# Fitting a nanobody to a helical face of armadillo repeat-containing protein 8

A surface that mixes greasy and polar side chains poses an awkward chemical problem. A binder has to cover the hydrocarbon without stranding the polar groups, which give up their water on burial and need new partners. The site studied here, on armadillo repeat-containing protein 8 from Symbiodiniaceae, was such a surface: mostly helical, with phenylalanines and small aliphatic residues set among serines, amides and positive charges.

The target sequence, possibly a single domain of the protein: MLSLHSENSRVQAFGCALLQSCACNSPEMRIRIGEMGGVEAIVQAMQQDLKAANVQAFGASALQSLAMQNQDNVRRCHKLKVVDLVADAMEAHPYSLKLREFGEMLTNTIEG

The starting binder, a 112-residue nanobody: EVQLVESGGGLVQAGGSLRLSCVASGITDSNYVLAWYRQPPGNERDWVATIWSTLGALADSVKGRFTVSRDNAKNTLYLQMNSLEPEDTATYYCWDILRYIWGQGTLVTVSS

Predicted starting complex, target first:
Amino acid sequence: MLSLHSENSRVQAFGCALLQSCACNSPEMRIRIGEMGGVEAIVQAMQQDLKAANVQAFGASALQSLAMQNQDNVRRCHKLKVVDLVADAMEAHPYSLKLREFGEMLTNTIEG
Amino acid sequence: EVQLVESGGGLVQAGGSLRLSCVASGITDSNYVLAWYRQPPGNERDWVATIWSTLGALADSVKGRFTVSRDNAKNTLYLQMNSLEPEDTATYYCWDILRYIWGQGTLVTVSS
Repeated sequence: MLSLHSENSRVQAFGCALLQSCACNSPEMRIRIGEMGGVEAIVQAMQQDLKAANVQAFGASALQSLAMQNQDNVRRCHKLKVVDLVADAMEAHPYSLKLREFGEMLTNTIEG
Repeated sequence: EVQLVESGGGLVQAGGSLRLSCVASGITDSNYVLAWYRQPPGNERDWVATIWSTLGALADSVKGRFTVSRDNAKNTLYLQMNSLEPEDTATYYCWDILRYIWGQGTLVTVSS
């Protein structure tokens, strides 16, 4: 399991990318990452560094992979107000097309 | 247009080595995250490695035997595979996490 040891935005972004990599094609890893606090860790990284576009894009992508077909992770996203967080991220980075794509996808997954 | 092309697969005896390459063409910015996955016959794709910037990580099952690297001048991702075992037999895929693009795959067969 991956560990985030640094508050450096570069390490935070990579941590999100690693979690996405593990969850992308593995329903089992989505469950395990959720149980180990992965959703909370991604949200914290995005909250602490709103100005880091890579953290926002990689974070949104990771949350989408975790929420895909996993209701426990959707509930975790609800509790952490991820839809609001993603809206703030997209407003802060209007030229990040990948953040917009994943942010809209994630909002639909959480609310639909 | 972005394309990923894997190469370097083939037949090798157990204990041998191979180096896989993934050439990424059409990338116009430096912000890309590349990953290696593998799909054993009759199984799901498994994450093998992820690299972004100077940061990289490997799946526990291949640590100590595989290394991941990249050549930024050539837009090429490498997977050096040493001490190969029959269980490493799989089609190996390159994946661009943010663009959701897979390569066509390169077959690695490890015979005993």

Every structure and binding effect described here was computed, and none was measured. Residues are numbered sequentially along each chain, not by an antibody scheme.

In the starting model, the nanobody's CDR2 loop lay against target R10 and F14, its framework residues Y37 and W47 met target S21, and CDR3 reached target K98 and F102. Each mutant was made from the best design so far, called the parent, and compared with it. Mutations always refer to the nanobody.

## 1. W52T, G56L and Y100N

The first mutant combined W52T and G56L in CDR2 with Y100N in CDR3, and it was predicted to diminish binding. In the parent, W52 had spread across target R10, A13, F14, N54 and F58, G56 had grazed target F14, and Y100 had rested on target F102. The mutant could not be placed reliably on the target. Trading two aromatic rings for small polar groups may have removed too much packing, but no single mutation could be blamed. The starting design remained the parent.

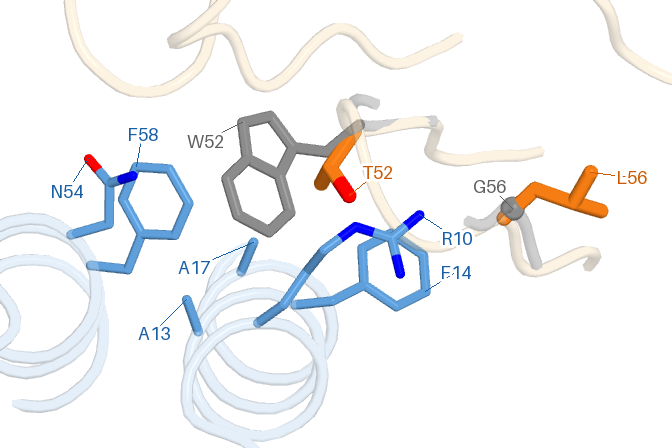
W52T and G56L laid onto the parent's pose near target R10, F14 and F58, with old side chains in gray, new ones in orange and target residues in blue. In every panel, a dashed line is a polar contact in that particular model; the text follows the consensus of the predictions, so the two can differ.

## 2. R99N and Y100R

Two neighboring CDR3 mutations, R99N and Y100R, together scored above the parent. R99 had hardly reached target K98, whereas N99 hydrogen-bonded to it, replacing a like charge with a neutral acceptor. R100 kept the tyrosine's packing on target F102 and added hydrogen bonds to target S61, Q64 and S65, including the S61 backbone.

Arginine probably suited this spot because its hydrocarbon stem can lie on a ring while its tip donates to several oxygens. Nanobody Y37 and L98 also gained packing, on target C24 and F102 respectively. Both mutations were carried forward.

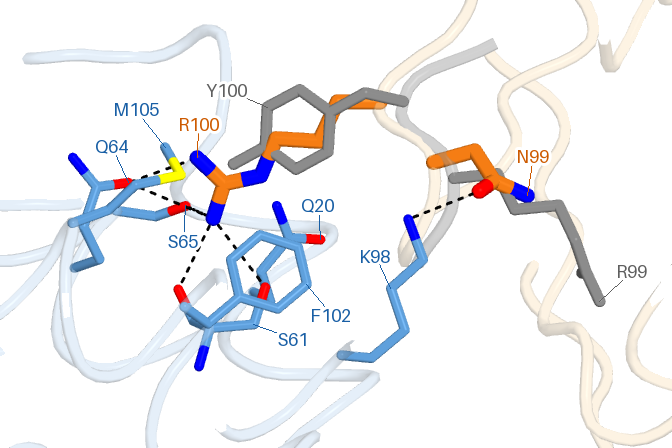
Y100R and R99N with target S61, Q64, S65, K98 and F102.

## 3. T50M and T54N

Pairing T50M with T54N in CDR2 was predicted to be harmful. The new asparagine preserved the hydrogen bond that T54 had made to target R10. Methionine packed more widely than T50, against target F14, A17 and L18, but gave up the hydrogen bond to target S21, and nanobody Y37 lost its packing on target C24. The extra hydrophobic contact apparently did not repay these losses, though the two mutations were not separated. Neither was kept.

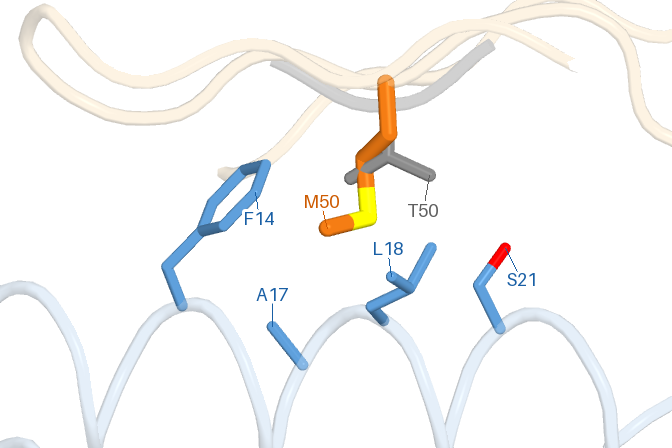
T50M beside target F14, A17, L18 and S21.

## 4. I97V

I97V, which removed one carbon from a CDR3 side chain, came out behind in the prediction. Isoleucine had packed on target Q20, and valine touched A17 and F58 as well. Over in CDR1, N31 lost its hydrogen bond to target N54. These shifts did not clearly explain the result, but they showed that touching more residues need not mean a better fit. The parent stood.

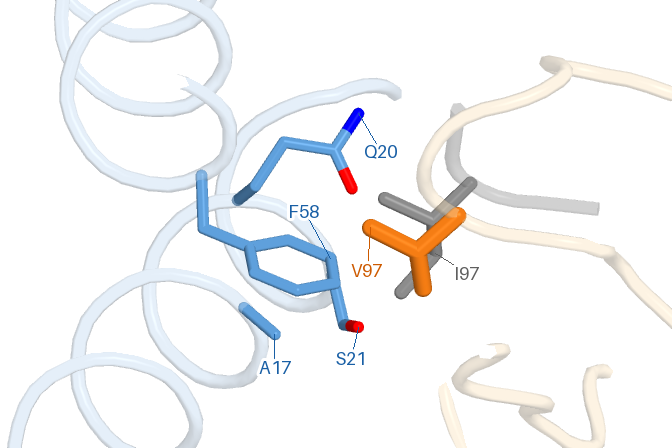
I97V among target A17, Q20, S21 and F58.

## 5. V33K, A35F and R100V

A mutant carrying V33K and A35F in CDR1 and R100V in CDR3 scored far below the parent. V33 had packed on target F58, A35 had just brushed target S21, and R100 had bonded to target S61, Q64 and S65. No dependable model of the complex emerged. Valine cannot make arginine's side-chain hydrogen bonds, lysine brought a charge to a hydrophobic contact, and phenylalanine may have lacked room. Any of these could have contributed, and all were discarded.

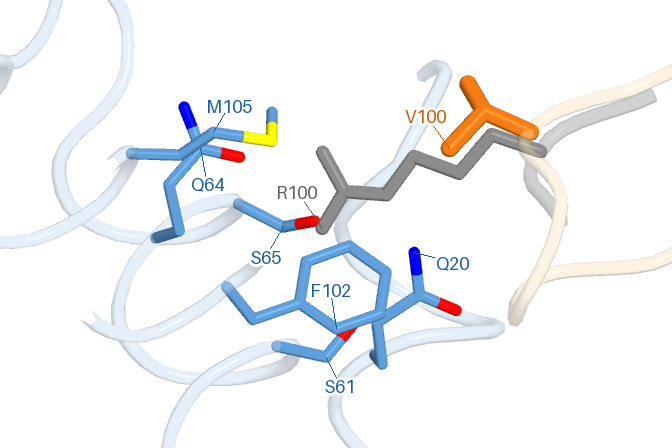
R100V superimposed on the parent's pose, with target S61, Q64, S65 and F102.

## 6. L55K

On its own, L55K in CDR2 was predicted to diminish binding sharply. Leucine had lain against target F14, and with lysine the binding pose became uncertain. A likely reading was that a positive charge made a poor substitute for a hydrophobic group beside that ring, especially with target R10 nearby. Leucine stayed.

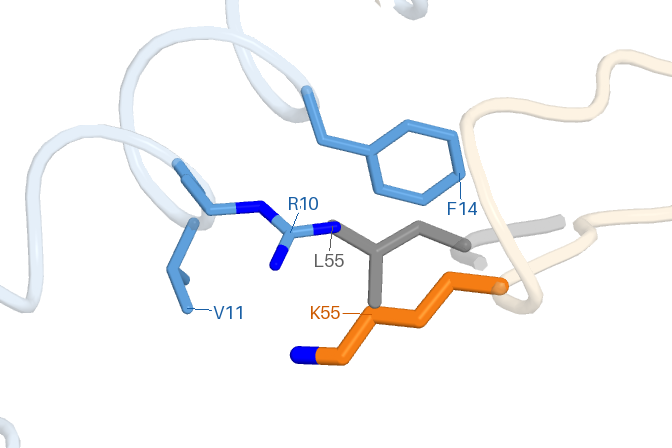
L55K near target R10, V11 and F14.

## 7. N31T and L55Y

The combination of N31T in CDR1 and L55Y was predicted to be neutral. Tyrosine kept the packing on target F14, extended it to R10 and V11, and hydrogen-bonded to target E7. Meanwhile T31 gave up the asparagine's bond to target N54 and only skimmed F58, and nanobody W95 slipped off target C24. Gains and losses may have cancelled, or each may have mattered little. An uncharged ring at 55 seemed tolerable, but the parent was retained.

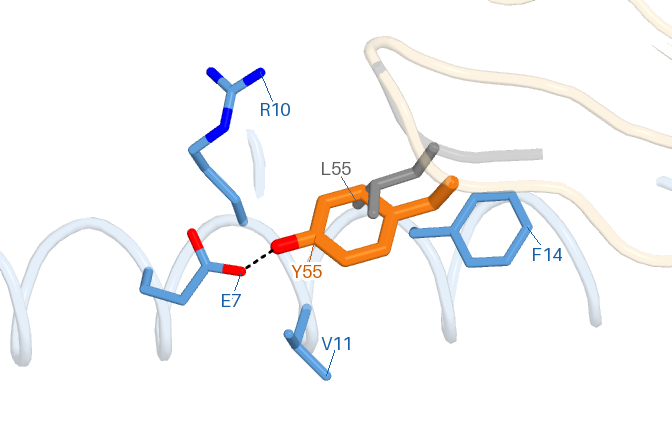
L55Y with target E7, R10, V11 and F14.

## 8. L55G and I97V

L55G together with I97V was predicted to be deleterious. Glycine made no lasting contact where leucine had covered target F14, while V97 again reached target A17, Q20 and F58. Nanobody N31 and V33 picked up packing on F14, and V33 on A17, but W52 lost target R10 and A13, and N31 lost its bond to target N54. Because I97V alone had already scored below this parent, the glycine's share was unclear. The mutant was dropped.

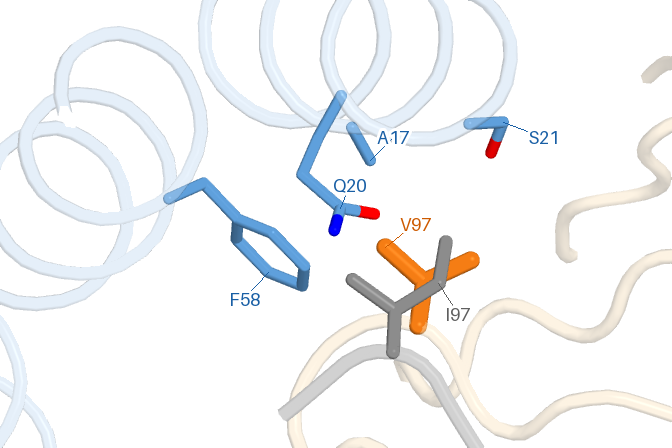
I97V shown against target A17, Q20, S21 and F58.

## 9. T50Q

The single mutation T50Q came out far behind in the prediction. Threonine had done two jobs, packing on target L18 and hydrogen-bonding to target S21, and the glutamine mutant found no convincing pose. Glutamine can form hydrogen bonds too, but its polar group sits farther from the backbone. Taken with the methionine mutant, this suggested that the space called for a short side chain, and T50 was retained.

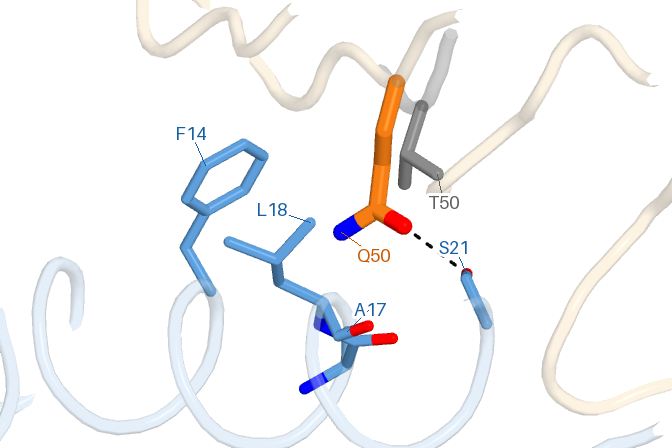
T50Q in the vicinity of target F14, A17, L18 and S21.

## 10. L55E and L98M

With L55E in CDR2 and L98M in CDR3, the mutant scored below the parent. Glutamate still packed on target F14 but formed no salt bridge. Methionine kept leucine's contacts with target F58 and F102, added target A57 and K98, and bonded to K98 through its backbone. The bond from nanobody N31 to target N54 disappeared. An unpaired charge beside F14 was a plausible cost, although the methionine's effect was not isolated. Both leucines remained.

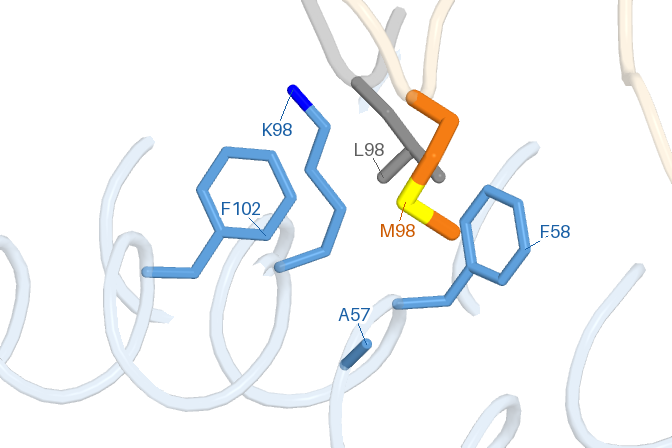
L98M with target A57, F58, K98 and F102.

## 11. G56M, A57V and L98V

G56M and A57V in CDR2, joined by L98V, were predicted to be very harmful. In the parent, G56 had lightly touched target F14, nanobody A57 had packed on target F14 and L18, and L98 had spanned target F58 and F102. The mutant's placement was too uncertain for contacts to be read. Added bulk in CDR2 or shorter reach at 98 might have been responsible, and none of the mutations was kept.

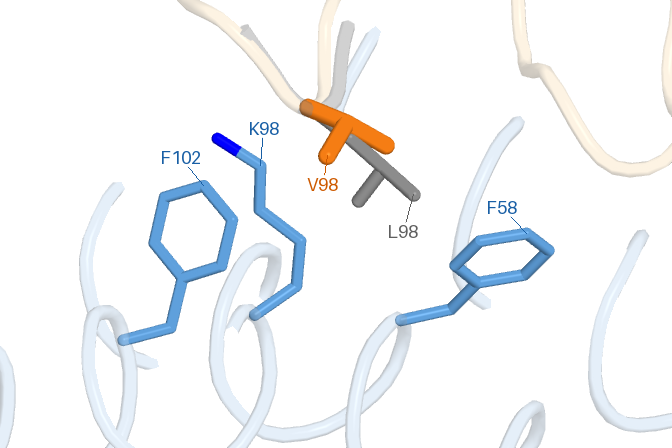
L98V overlaid on the parent's pose beside target F58, K98 and F102.

## 12. S53A

Removing a hydroxyl from CDR2 with S53A was predicted to diminish binding. Serine had hydrogen-bonded to target R10, and the alanine mutant yielded no trustworthy pose. Since nothing else had been mutated, the result suggested that R10 favored an oxygen partner at this position. The parent was unchanged.

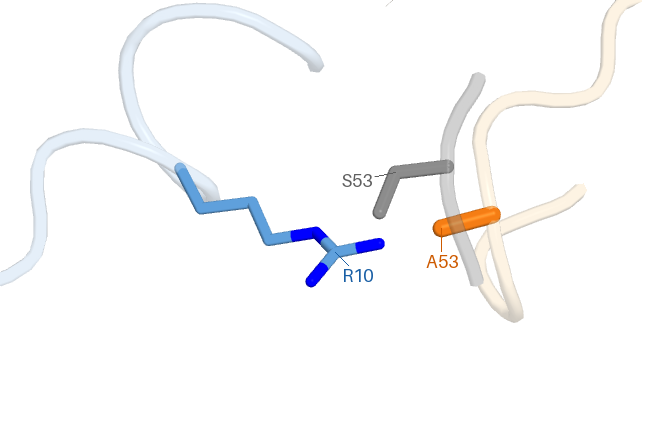
S53A next to target R10.

## 13. T54G, G56T and I97V

A mutant with T54G, G56T and I97V scored about level with the parent. G54 lost the threonine's hydrogen bond to target R10, but neighboring S53 gained packing and a backbone bond there, perhaps compensating. T56, like glycine, only grazed target F14, and V97, like isoleucine, packed on target Q20. Nanobody V33 gained target A17 while Y37 lost target C24. With no net advantage, the mutant was not carried forward.

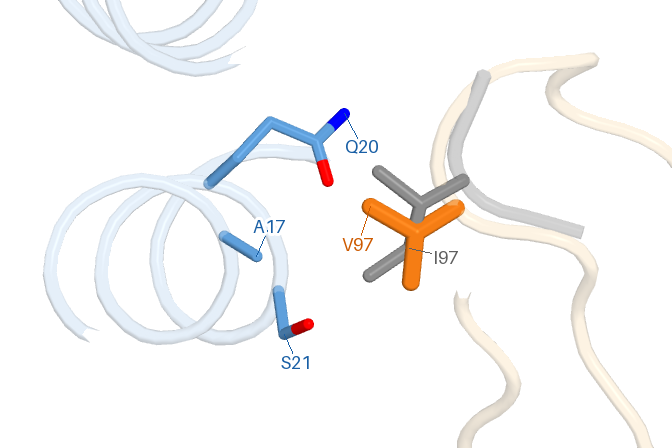
I97V alongside target A17, Q20 and S21.

## 14. L98I and R100N

The CDR3 pair L98I and R100N was predicted to be strongly deleterious. L98 had packed on target F58 and F102, and R100 had joined packing on F102 to hydrogen bonds with target S61, Q64 and S65. The mutant had no well-defined binding pose. Asparagine was probably too short to do arginine's work, and isoleucine, which branches nearer the backbone than leucine, may have fitted the rings poorly. The two effects could not be separated, and both mutations were set aside.

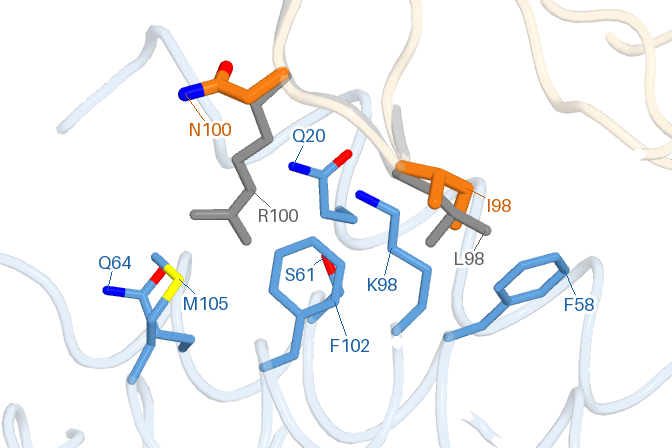
R100N and L98I laid over the parent's pose, with target F58, S61, Q64 and F102.

## 15. W52L and S53D

Changing adjacent CDR2 residues with W52L and S53D was predicted to boost binding. Leucine kept the tryptophan's packing on target A13 and F14 but let go of R10, N54 and F58. Aspartate packed against R10 and replaced the serine's hydrogen bond with a salt bridge. Elsewhere, nanobody V33 gained target A17 and I97 gained target F58, while N31 lost its bond to target N54 and W95 lost target C24.

Charge pairing was an attractive explanation and agreed with the S53A result, but neither mutation was tested alone. This mutant became the parent.

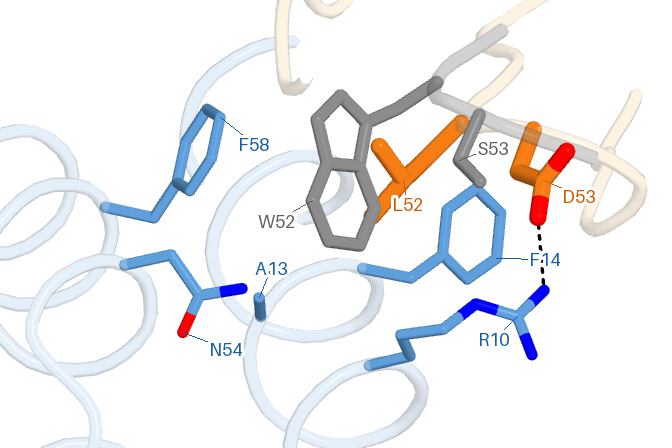
W52L and S53D with target R10, A13, F14, N54 and F58.

## 16. L55R and G56I

L55R combined with G56I came out behind the new parent in the prediction. Arginine stayed on target F14 and formed a salt bridge with target E7, but lost leucine's contact with target V11. I56 made little more contact than glycine had. Nanobody W95 and L98 gained packing on target C24 and K98 respectively, yet T50 lost target L18 and the salt bridge from D53 to target R10 broke. The new ion pair may have come at the expense of a more useful one, and the parent was kept.

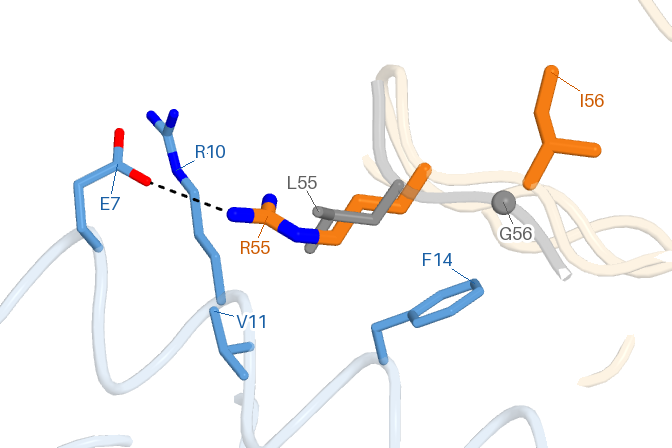
L55R and G56I near target E7, R10, V11 and F14.

## 17. N31V

N31V in CDR1 was predicted to be beneficial. In this parent, N31 no longer hydrogen-bonded to target N54 and made only glancing contact with it and F58. Valine packed on N54 instead. An amide without a partner may have been worth less than a compact nonpolar group, which costs little to strip of water. Although nanobody I97 lost packing on target A17 and Q20, the mutation was carried forward.

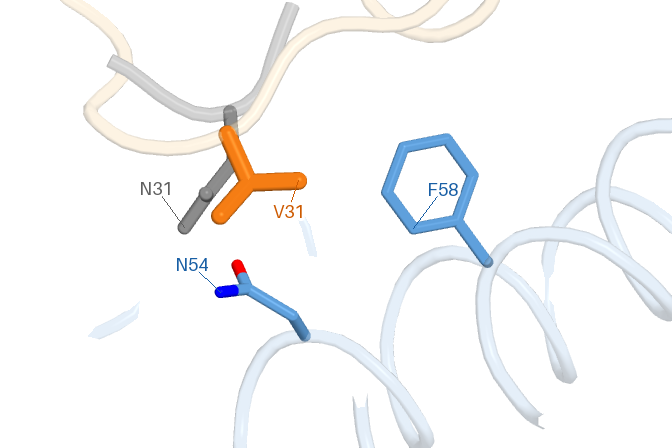
N31V facing target N54 and F58.

## 18. V33A, G56T and I97V

Together, V33A, G56T and I97V were predicted to be helpful. A33 kept the contact with target F58 but released A17. V97 packed on target A17, Q20 and F58, where isoleucine had held only F58, and T56 stayed at the fringe of target F14. Nanobody L52 also gained target F58, and W95 regained target C24.

I97V had scored below an earlier parent when made alone, so its effect may have depended on its surroundings. Trimming positions 33 and 97 together perhaps let the loops settle more closely, though no mutant isolated this. All three mutations were kept.

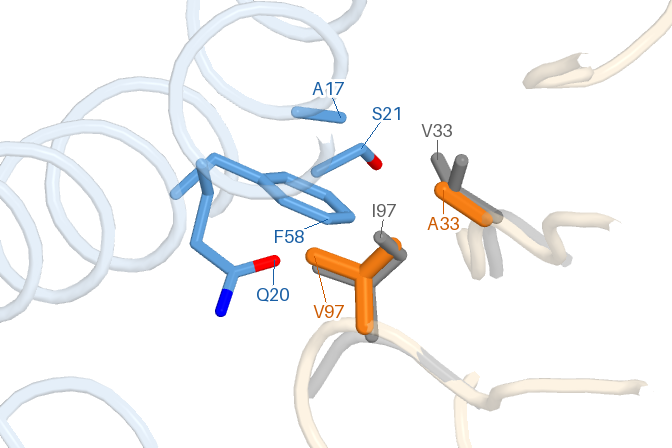
I97V and V33A around target A17, Q20, S21 and F58.

## The resulting design

Mutant 18 was the best overall. It scored far above the starting nanobody, and its interface was modelled with confidence. It carried N31V, V33A, W52L, S53D, G56T, I97V, R99N and Y100R.

Its sequence: EVQLVESGGGLVQAGGSLRLSCVASGITDSVYALAWYRQPPGNERDWVATILDTLTALADSVKGRFTVSRDNAKNTLYLQMNSLEPEDTATYYCWDVLNRIWGQGTLVTVSS

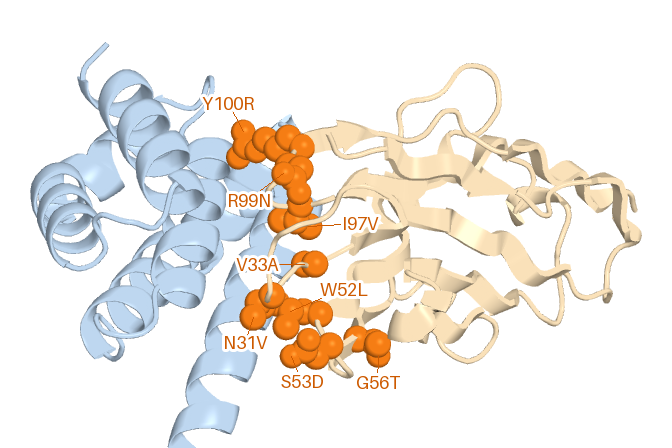
The whole final complex, with the target in pale blue, the nanobody in pale orange and side chains that differ from the start as orange spheres.

## What this target wants from a binder

The predictions favored nonpolar side chains of modest size over the target's hydrophobic patches. Nanobody L52, L55 and A57 surrounded target F14, while A33, V97 and L98 met target F58, with L98 also reaching F102. V31 covered target N54, and framework Y37 and W47 lay against the helix bearing target S21.

Polar groups were favored where they had a well-placed partner: a short hydroxyl at nanobody position 50 for target S21, an aspartate at 53 for target R10, a neutral amide at 99 for target K98, and a long arginine at 100 for target S61, Q64 and S65. Several of these arrived in pairs, so their individual contributions remained uncertain.

The clearest things to avoid, by prediction, were lysine at 55, glutamine at 50 and alanine at 53, each unfavorable alone. Combined mutants also argued against other charges at 55, methionine at 50, short residues at 100 and valine or isoleucine at 98. Throughout, the predictions favored side chains whose length and polarity matched their surroundings over those that merely touched more of the target.